Side-chain requirements of a minibinder against bacterial exopolyphosphatase

The site considered on bacterial exopolyphosphatase, an enzyme that releases phosphate from the ends of polyphosphate chains, posed a mixed chemical problem. It presented a β-strand with backbone groups available for hydrogen bonding, a nonpolar helical surface beside it, and loops bearing proline, aromatic and basic residues. A binder had to satisfy the polar groups from which it displaced water while also fitting the nonpolar surfaces between them.

The target sequence was: MARSLFSLPAPEEWPSVPGSEPLRFAAIDIGSNAVRLLFAHVYENPDQSIDVKKVNLVRMPLRLGDDAFTKGKLSEDREMALTNTMLAFSYLIRVFDPIATKACATSAMREARNGLEIAMRIREKTGIGIEIIDGKTEADYIFSNHIAEALPGDRAYLYIDVGGGSTELTLFGNGVKFTSESFNIGTIRLIDERVSDEEWTRLKNWVTRQTGLFSKVTAIGSGGNINKIHRLAGRSDGESLSFKKFRETASWLSGFSTQDLIRKLGLKPDRADVVLPASDIYLSIMKWGSIKEILVPQIGLSDGLIHVLYEEWKTRS

The starting minibinder, of 66 residues, was: MKIDSDEVGDYVYFKITMPVPPADIGDVLEYYFKAFHKEAGYLQVDYDEDGILVIQMYMPKEKVYR

Structure prediction before any mutation:
Amino acid sequence: MARSLFSLPAPEEWPSVPGSEPLRFAAIDIGSNAVRLLFAHVYENPDQSIDVKKVNLVRMPLRLGDDAFTKGKLSEDREMALTNTMLAFSYLIRVFDPIATKACATSAMREARNGLEIAMRIREKTGIGIEIIDGKTEADYIFSNHIAEALPGDRAYLYIDVGGGSTELTLFGNGVKFTSESFNIGTIRLIDERVSDEEWTRLKNWVTRQTGLFSKVTAIGSGGNINKIHRLAGRSDGESLSFKKFRETASWLSGFSTQDLIRKLGLKPDRADVVLPASDIYLSIMKWGSIKEILVPQIGLSDGLIHVLYEEWKTRS
Amino acid sequence: MKIDSDEVGDYVYFKITMPVPPADIGDVLEYYFKAFHKEAGYLQVDYDEDGILVIQMYMPKEKVYR
Repeated sequence: MARSLFSLPAPEEWPSVPGSEPLRFAAIDIGSNAVRLLFAHVYENPDQSIDVKKVNLVRMPLRLGDDAFTKGKLSEDREMALTNTMLAFSYLIRVFDPIATKACATSAMREARNGLEIAMRIREKTGIGIEIIDGKTEADYIFSNHIAEALPGDRAYLYIDVGGGSTELTLFGNGVKFTSESFNIGTIRLIDERVSDEEWTRLKNWVTRQTGLFSKVTAIGSGGNINKIHRLAGRSDGESLSFKKFRETASWLSGFSTQDLIRKLGLKPDRADVVLPASDIYLSIMKWGSIKEILVPQIGLSDGLIHVLYEEWKTRS
Repeated sequence: MKIDSDEVGDYVYFKITMPVPPADIGDVLEYYFKAFHKEAGYLQVDYDEDGILVIQMYMPKEKVYR
């Protein structure tokens, strides 16, 4: 039953809580596999930095990508499931009473022909406006989590977010974003054989060119597939995953049938069919970029949205 | 409904696992959120395609053992 994607942080790991009342924010990430609601407390420090404490996370595995990337639209059943989920979220938001909420939808809603219509209907029913964003905007929002400022300055970093429909790459160093790009290469697209040779070539050329400008590049991976691979490779939270160990783990996984991945390794059926396609994407990027290791900080779009909300709220005052 | 627990310092960790029909998920989420979101040190909720709801939280010992 280990359905949780993240271990709950132990009380010793919790940040100190200041004596002041926190700012409360809510962020909704409408992804290709799961829809997530994150509630967070934000504390302002005297030096104008902030501390973010995640207090509640609700994850709903709606698998919008299964319709969007195969049929080009969301089915009535998936629309109903999404609408009911957003209604439930609207009630939780009223109880939490955040000062601002932001909901973003990514590749599944963007590519579905009826995605905008569904977003409009959900707004009318729930009051929650869904912003359908492109891959560049998605990467910009994730980068708002200030991860770049905490990293050593002696190298460049390639942030890799592998989703069902697309892969987003952001190259940065010394707290500065250098460039970002989105590719229509994703795990569900790979399974359905809907990734063109031209798109693979575009990815290879981009990675080779961008990483070739630097003597040392470290990857940063985001998403449930890399989190699962990291755990299956026997890595503890905070440990990096070397290219060699990653490749060995992927090779080991390739020896299992889909049923054995589910039964022996405890993967959900919807994870078991994408974990190897995801590995192929990561390993290809790392190989082309001569990248020797990948960090797996368990952050995502919803975490980045909390920072965006804070900055938007601060600038309005 | 299955409840697992463990003591961690001044807290008790809880993991509650239960089947919940999709039609009921909104009411069940609202109930547990109202009961625990202010009392828990951390609260995480996962619901899967099999209709299994998993709630994980840390509760202060003084709120558990009174």

All structures and binding effects described here were predicted by a model, and experiments might show otherwise.

In the starting complex, the binder's third strand paired with the target strand, with binder Leu43, Val45 and Tyr47 forming backbone hydrogen bonds to target Val55, Leu57 and Arg59. The binder helix lay against a surface that included target Leu92, Val95 and Phe96, while the binder sheet met target Leu8, Pro11 and Trp14. Each mutant was compared with the parent sequence, meaning the best design up to that point.

1. H37T+G41I+E49D greatly decreased predicted affinity. In the parent sequence, His37 of the binder helix rested on target Val95, Gly41 of the third strand grazed target Trp14 and Lys53, and loop residue Glu49 formed a salt bridge with target Arg63. The mutant could not be placed reliably on the target. Aspartate has a shorter reach than glutamate, and threonine and isoleucine both add branching close to the backbone, but the loss could not be assigned to any one mutation. The starting sequence was retained.

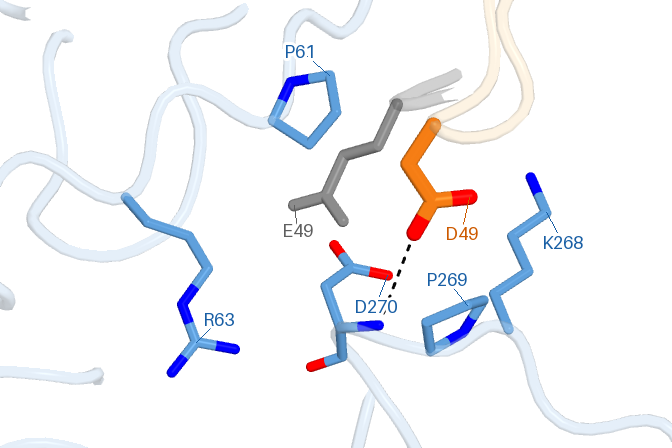
Binder mutation E49D, with the old side chain in gray, the new one in orange, and target Pro61, Arg63, Lys268, Pro269 and Asp270 in blue. In every panel, a dashed line is a polar contact in that particular model; the text follows the consensus of the predictions, so the two can differ.

2. With G41D, predicted binding was much stronger. Where the binder's glycine had only brushed target Trp14 and Lys53, the aspartate packed against Trp14. Elsewhere, binder Tyr47 gained contact with target Pro61, and binder Tyr42 lost contact with target Leu8. A short, polar side chain may have helped seat this end of the third strand while remaining partly solvated. Its negative charge may also have suited the nearby target lysine, although no salt bridge was seen. This mutant became the parent sequence.

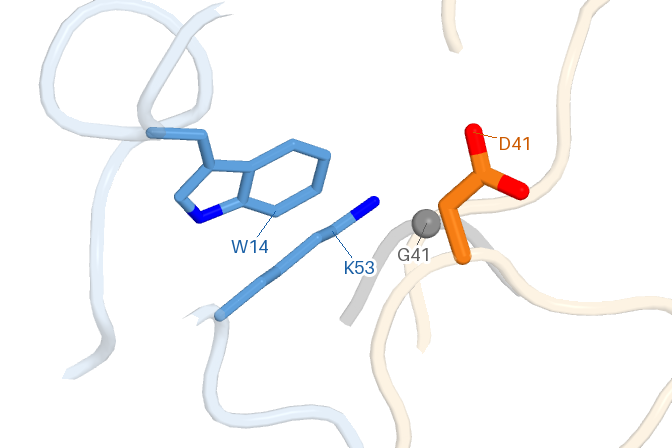
Binder mutation G41D beside target Trp14 and Lys53.

3. The D4E+D6A+V45L mutant was superior by the score. Binder positions 4 and 6, in the first strand, had no persistent target contact before or after mutation. Binder Leu45, like the valine it replaced, formed backbone hydrogen bonds with target Leu57 and Arg59 and lay against target Val58, while binder Tyr13 gained contact with target Phe6. Leucine may have filled the space beside Val58 more fully, but its partners were unchanged and its effect was not isolated. All three mutations were carried forward into the parent sequence.

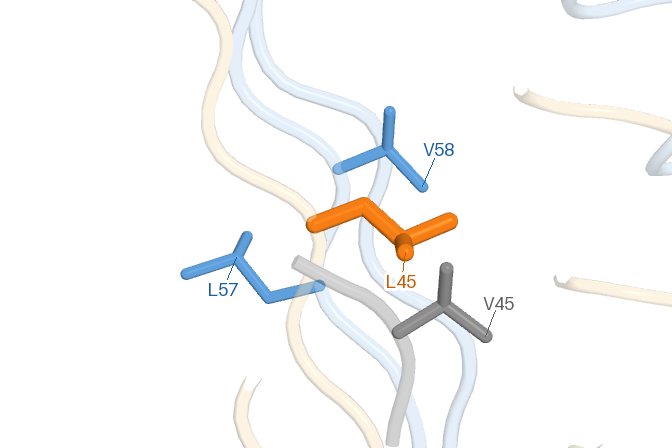
Binder mutation V45L with target Leu57 and Val58.

4. F33L+D48N+Y58L made predicted binding much weaker and was discarded. Phe33 of the binder helix had sat among target Phe39, Asn56, Leu92, Val95 and Phe96, and Tyr58 of the binder's fourth strand had covered target Leu8, Pro11 and Trp14. Binder Asp48 had made only glancing contact with target Pro61. No dependable model of the mutant complex emerged. Exchanging two aromatic rings for smaller leucines plausibly left both nonpolar patches underfilled, although the individual costs were unknown.

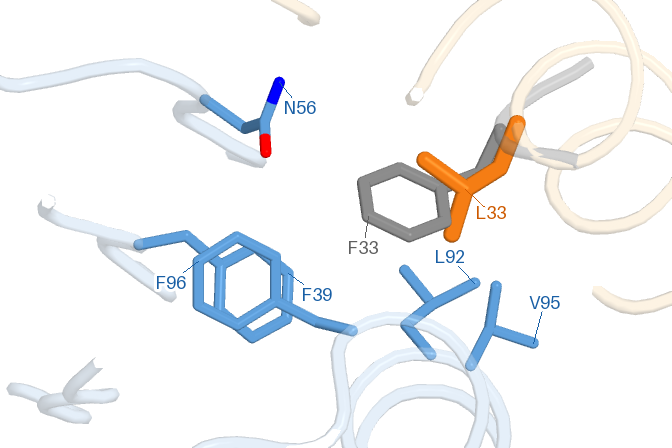
Binder mutation F33L, overlaid on the parent pose, among target Phe39, Asn56, Leu92, Val95 and Phe96.

5. L45F left predicted affinity essentially unchanged. The binder's phenylalanine preserved the backbone hydrogen bonds to target Leu57 and Arg59 and the packing against target Val58. This strand position thus appeared to accommodate a larger nonpolar side chain without profiting from it, and the parent sequence kept Leu45.

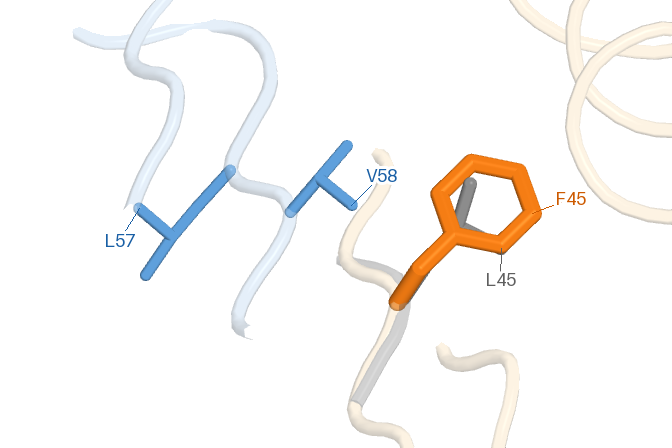
Binder mutation L45F next to target Leu57 and Val58.

6. Predicted affinity decreased sharply with L43Y. Binder Leu43 had hydrogen-bonded through its backbone to target Val55 and Leu57, whereas the mutant had no well-defined binding mode. Tyrosine offers the same backbone groups, so those bonds alone did not explain the result. One possibility was that the longer, hydroxyl-bearing ring could not be housed without disturbing the paired strands. Leu43 was retained.

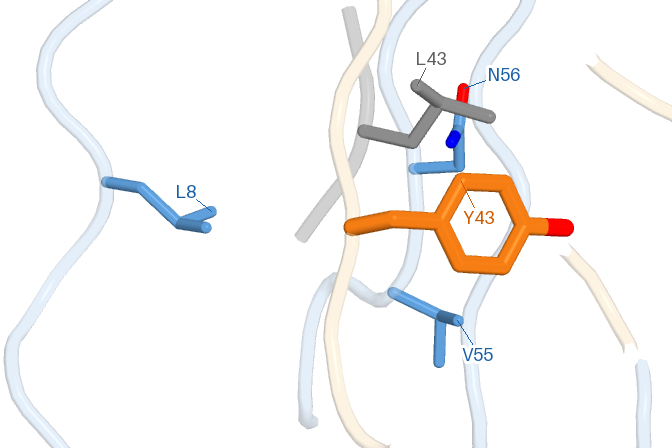
Binder mutation L43Y with target Leu8, Val55 and Asn56.

7. L45K was far inferior by the score and was not adopted. Binder Leu45 had covered target Val58 in the middle of the strand pairing, and with lysine there the position of the binder became uncertain. Since valine, leucine and phenylalanine had all been accommodated, the likely difficulty was the cost of stripping water from a charged group in a nonpolar environment.

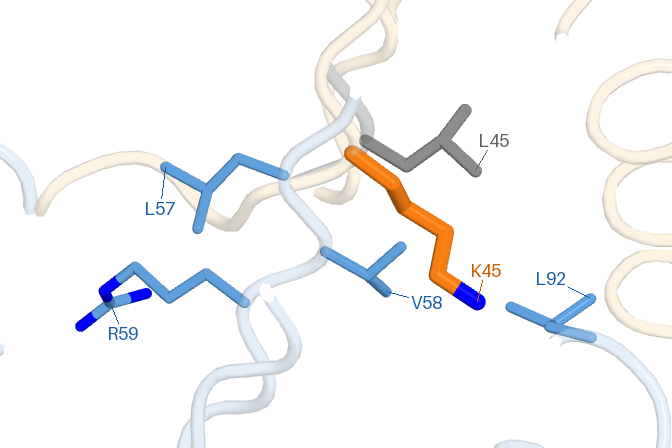
Binder mutation L45K, superimposed on the parent pose, with target Leu57, Val58, Arg59 and Leu92.

8. For L29F+L43V+Y58K, predicted binding was much weaker, and the parent sequence stood. In the binder helix, Phe29 kept the leucine's contact with target Val58 and also reached target Met60 and Leu92. Binder Val43 preserved the backbone bonds to target Val55 and Leu57, and binder Asp46 gained packing and a salt bridge with target Arg59. However, binder Lys58 held none of the tyrosine's contacts with target Leu8, Pro11 and Trp14. Binder Val8 and Tyr11 also lost target Pro11, and Tyr11 lost target Trp14. This pattern suggested that Tyr58 supported a whole nonpolar cluster, although its mutation was not tested alone.

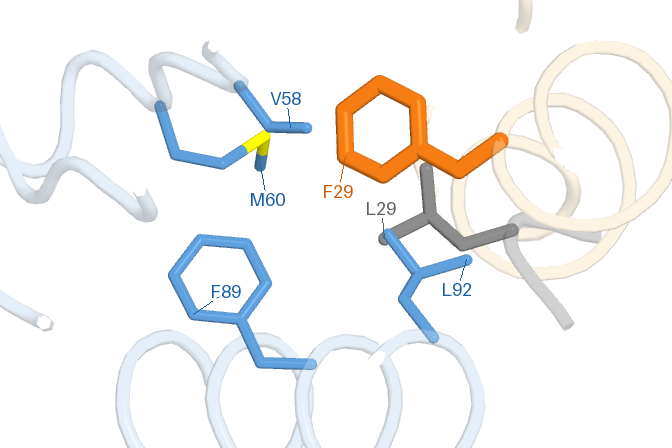
Binder mutation L29F with target Val58, Met60, Phe89 and Leu92.

9. F33H+D41F+L43K caused a large decrease in predicted affinity and was set aside. The mutations altered the binder ring that had sat among target Phe39, Leu92, Val95 and Phe96, the aspartate against target Trp14, and the leucine paired with target Val55 and Leu57. No trustworthy arrangement was obtained from which to read new contacts. A more polar ring in a nonpolar pocket and a charge at the strand junction were both plausible liabilities, and neither could be separated from the change at binder position 41.

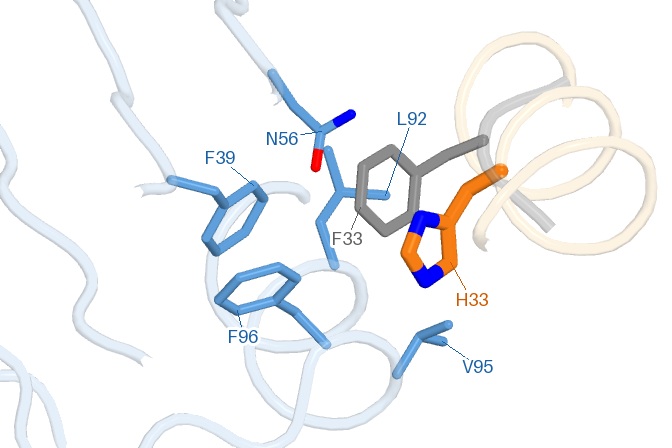
Binder mutation F33H, placed on the parent pose, with target Phe39, Asn56, Leu92, Val95 and Phe96.

10. L29F alone was about level with the parent sequence by the score. Binder Phe29 added target Met60 to the existing contact with target Val58, binder Tyr13 reached target Leu5, and binder Asp46 again packed and formed a salt bridge with target Arg59. These additional contacts brought no clear advantage, so Leu29 was kept. The result also implied that the loss in mutant 8 arose from L43V, Y58K or the combination of mutations, rather than from L29F by itself.

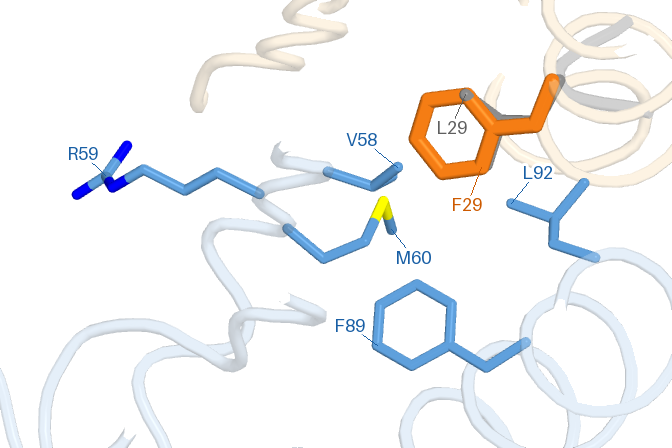
Binder mutation L29F near target Val58, Arg59, Met60, Phe89 and Leu92.

11. L29G+E30K+Y47L gave far weaker predicted binding and was not carried forward. Binder Leu29 had contacted target Val58, and binder Glu30 had only skimmed target Tyr91 and Leu92. Binder Tyr47 had formed a backbone bond to target Arg59 while lying across target Met60 and Pro61. The mutant's interface could not be modelled with confidence. Glycine removes a side chain and tends to destabilize helices, and leucine offers less surface than tyrosine, so reduced packing was a reasonable explanation, though the charge reversal could also have contributed.

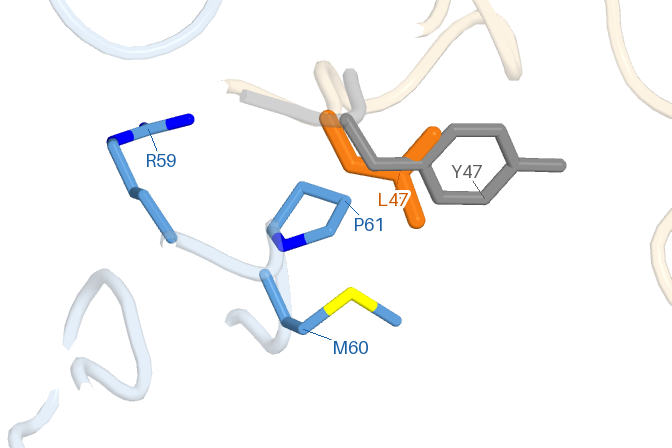
Binder mutation Y47L, overlaid on the parent pose, beside target Arg59, Met60 and Pro61.

12. By the score, A6Q+V8A+L29G was greatly inferior to the parent sequence, which was retained. In the binder's first strand, Ala6 had made no lasting target contact and Val8 had touched target Pro11, while binder Leu29 had met target Val58. The mutant adopted no reliable orientation. Both mutants containing L29G had therefore fared badly, consistent with a need for nonpolar bulk at that helical position, but each also carried other mutations at the interface.

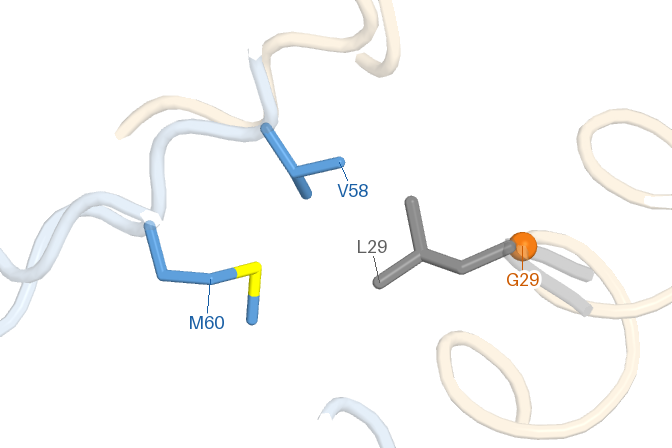
Binder mutation L29G, superimposed on the parent pose, with target Val58 and Met60.

13. With L45E, predicted affinity decreased steeply, and leucine was again kept. The parent's backbone bonds to target Leu57 and Arg59 and its packing on target Val58 gave way to an ill-defined complex. Side chains of both charges had now been strongly disfavored at binder position 45, which pointed to a requirement for nonpolar character rather than to repulsion of one particular charge.

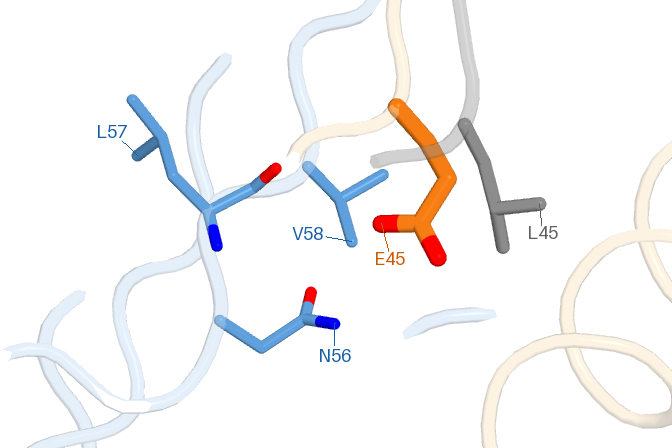
Binder mutation L45E alongside target Asn56, Leu57 and Val58.

14. Predicted binding was much weaker for F33V+D41I+Q44Y, which was rejected. In the parent sequence, Phe33 had occupied the pocket around target Phe39 and Phe96, Asp41 had met target Trp14, and Gln44 of the third strand had lain against target Leu8 and Leu57. The mutant's contacts could not be established. Valine was probably too small for the pocket and is a poor helix former, while the two strand mutations may have introduced crowding. Their effects could not be told apart.

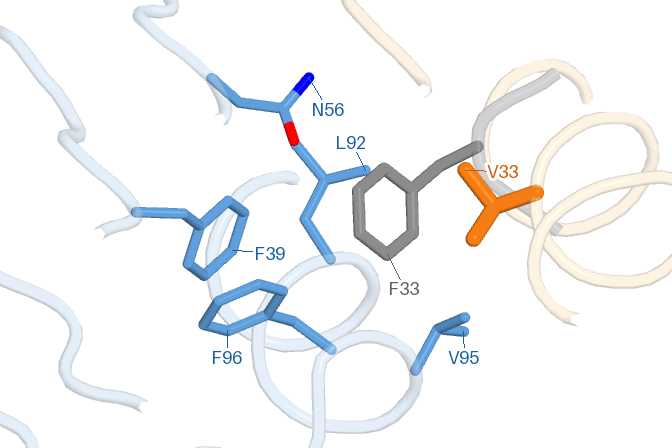
Binder mutation F33V among target Phe39, Asn56, Leu92, Val95 and Phe96.

The best design overall was mutant 3, which differed from the start by D4E+D6A+G41D+V45L. Its predicted binding was much stronger than that of the starting sequence, and its interface was modelled with confidence.

Its sequence was: MKIESAEVGDYVYFKITMPVPPADIGDVLEYYFKAFHKEADYLQLDYDEDGILVIQMYMPKEKVYR

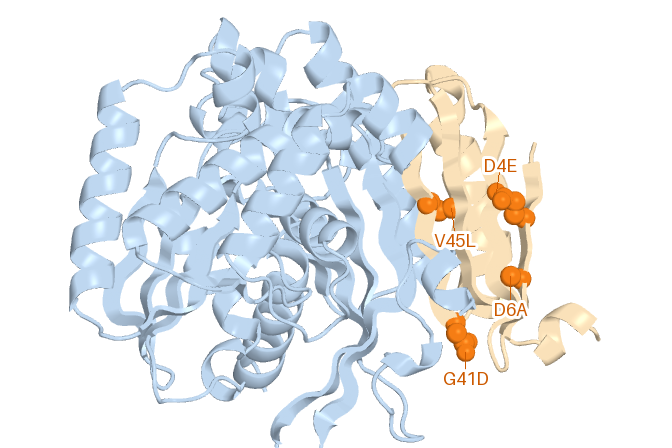
The whole final complex, with the target in pale blue, the binder in pale orange, and the side chains that differ from the start as orange spheres.

Taken together, the predictions favored a binder that paired its backbone at positions 43, 45 and 47 with target Val55, Leu57 and Arg59, and flanked that pairing with nonpolar packing. Single mutations gave the firmest guidance. Binder position 45 called for a nonpolar side chain against target Val58, with leucine and phenylalanine about equivalent. Binder position 43 strongly preferred leucine to tyrosine, and position 41, beside target Trp14, strongly preferred aspartate to glycine. At binder position 29, either leucine or phenylalanine served.

Less directly, the combined mutations favored keeping the binder's aromatic residues: Phe33 in the pocket lined by target Phe39, Leu92, Val95 and Phe96, Tyr47 over target Met60 and Pro61, and Tyr58 against target Leu8, Pro11 and Trp14. The best design also kept the salt bridge from binder Glu49 to target Arg63. The predictions argued most clearly against a charge at binder position 45 or tyrosine at 43, and more tentatively against glycine at 29, bulky nonpolar residues at 41, and smaller or more polar replacements for those aromatic rings.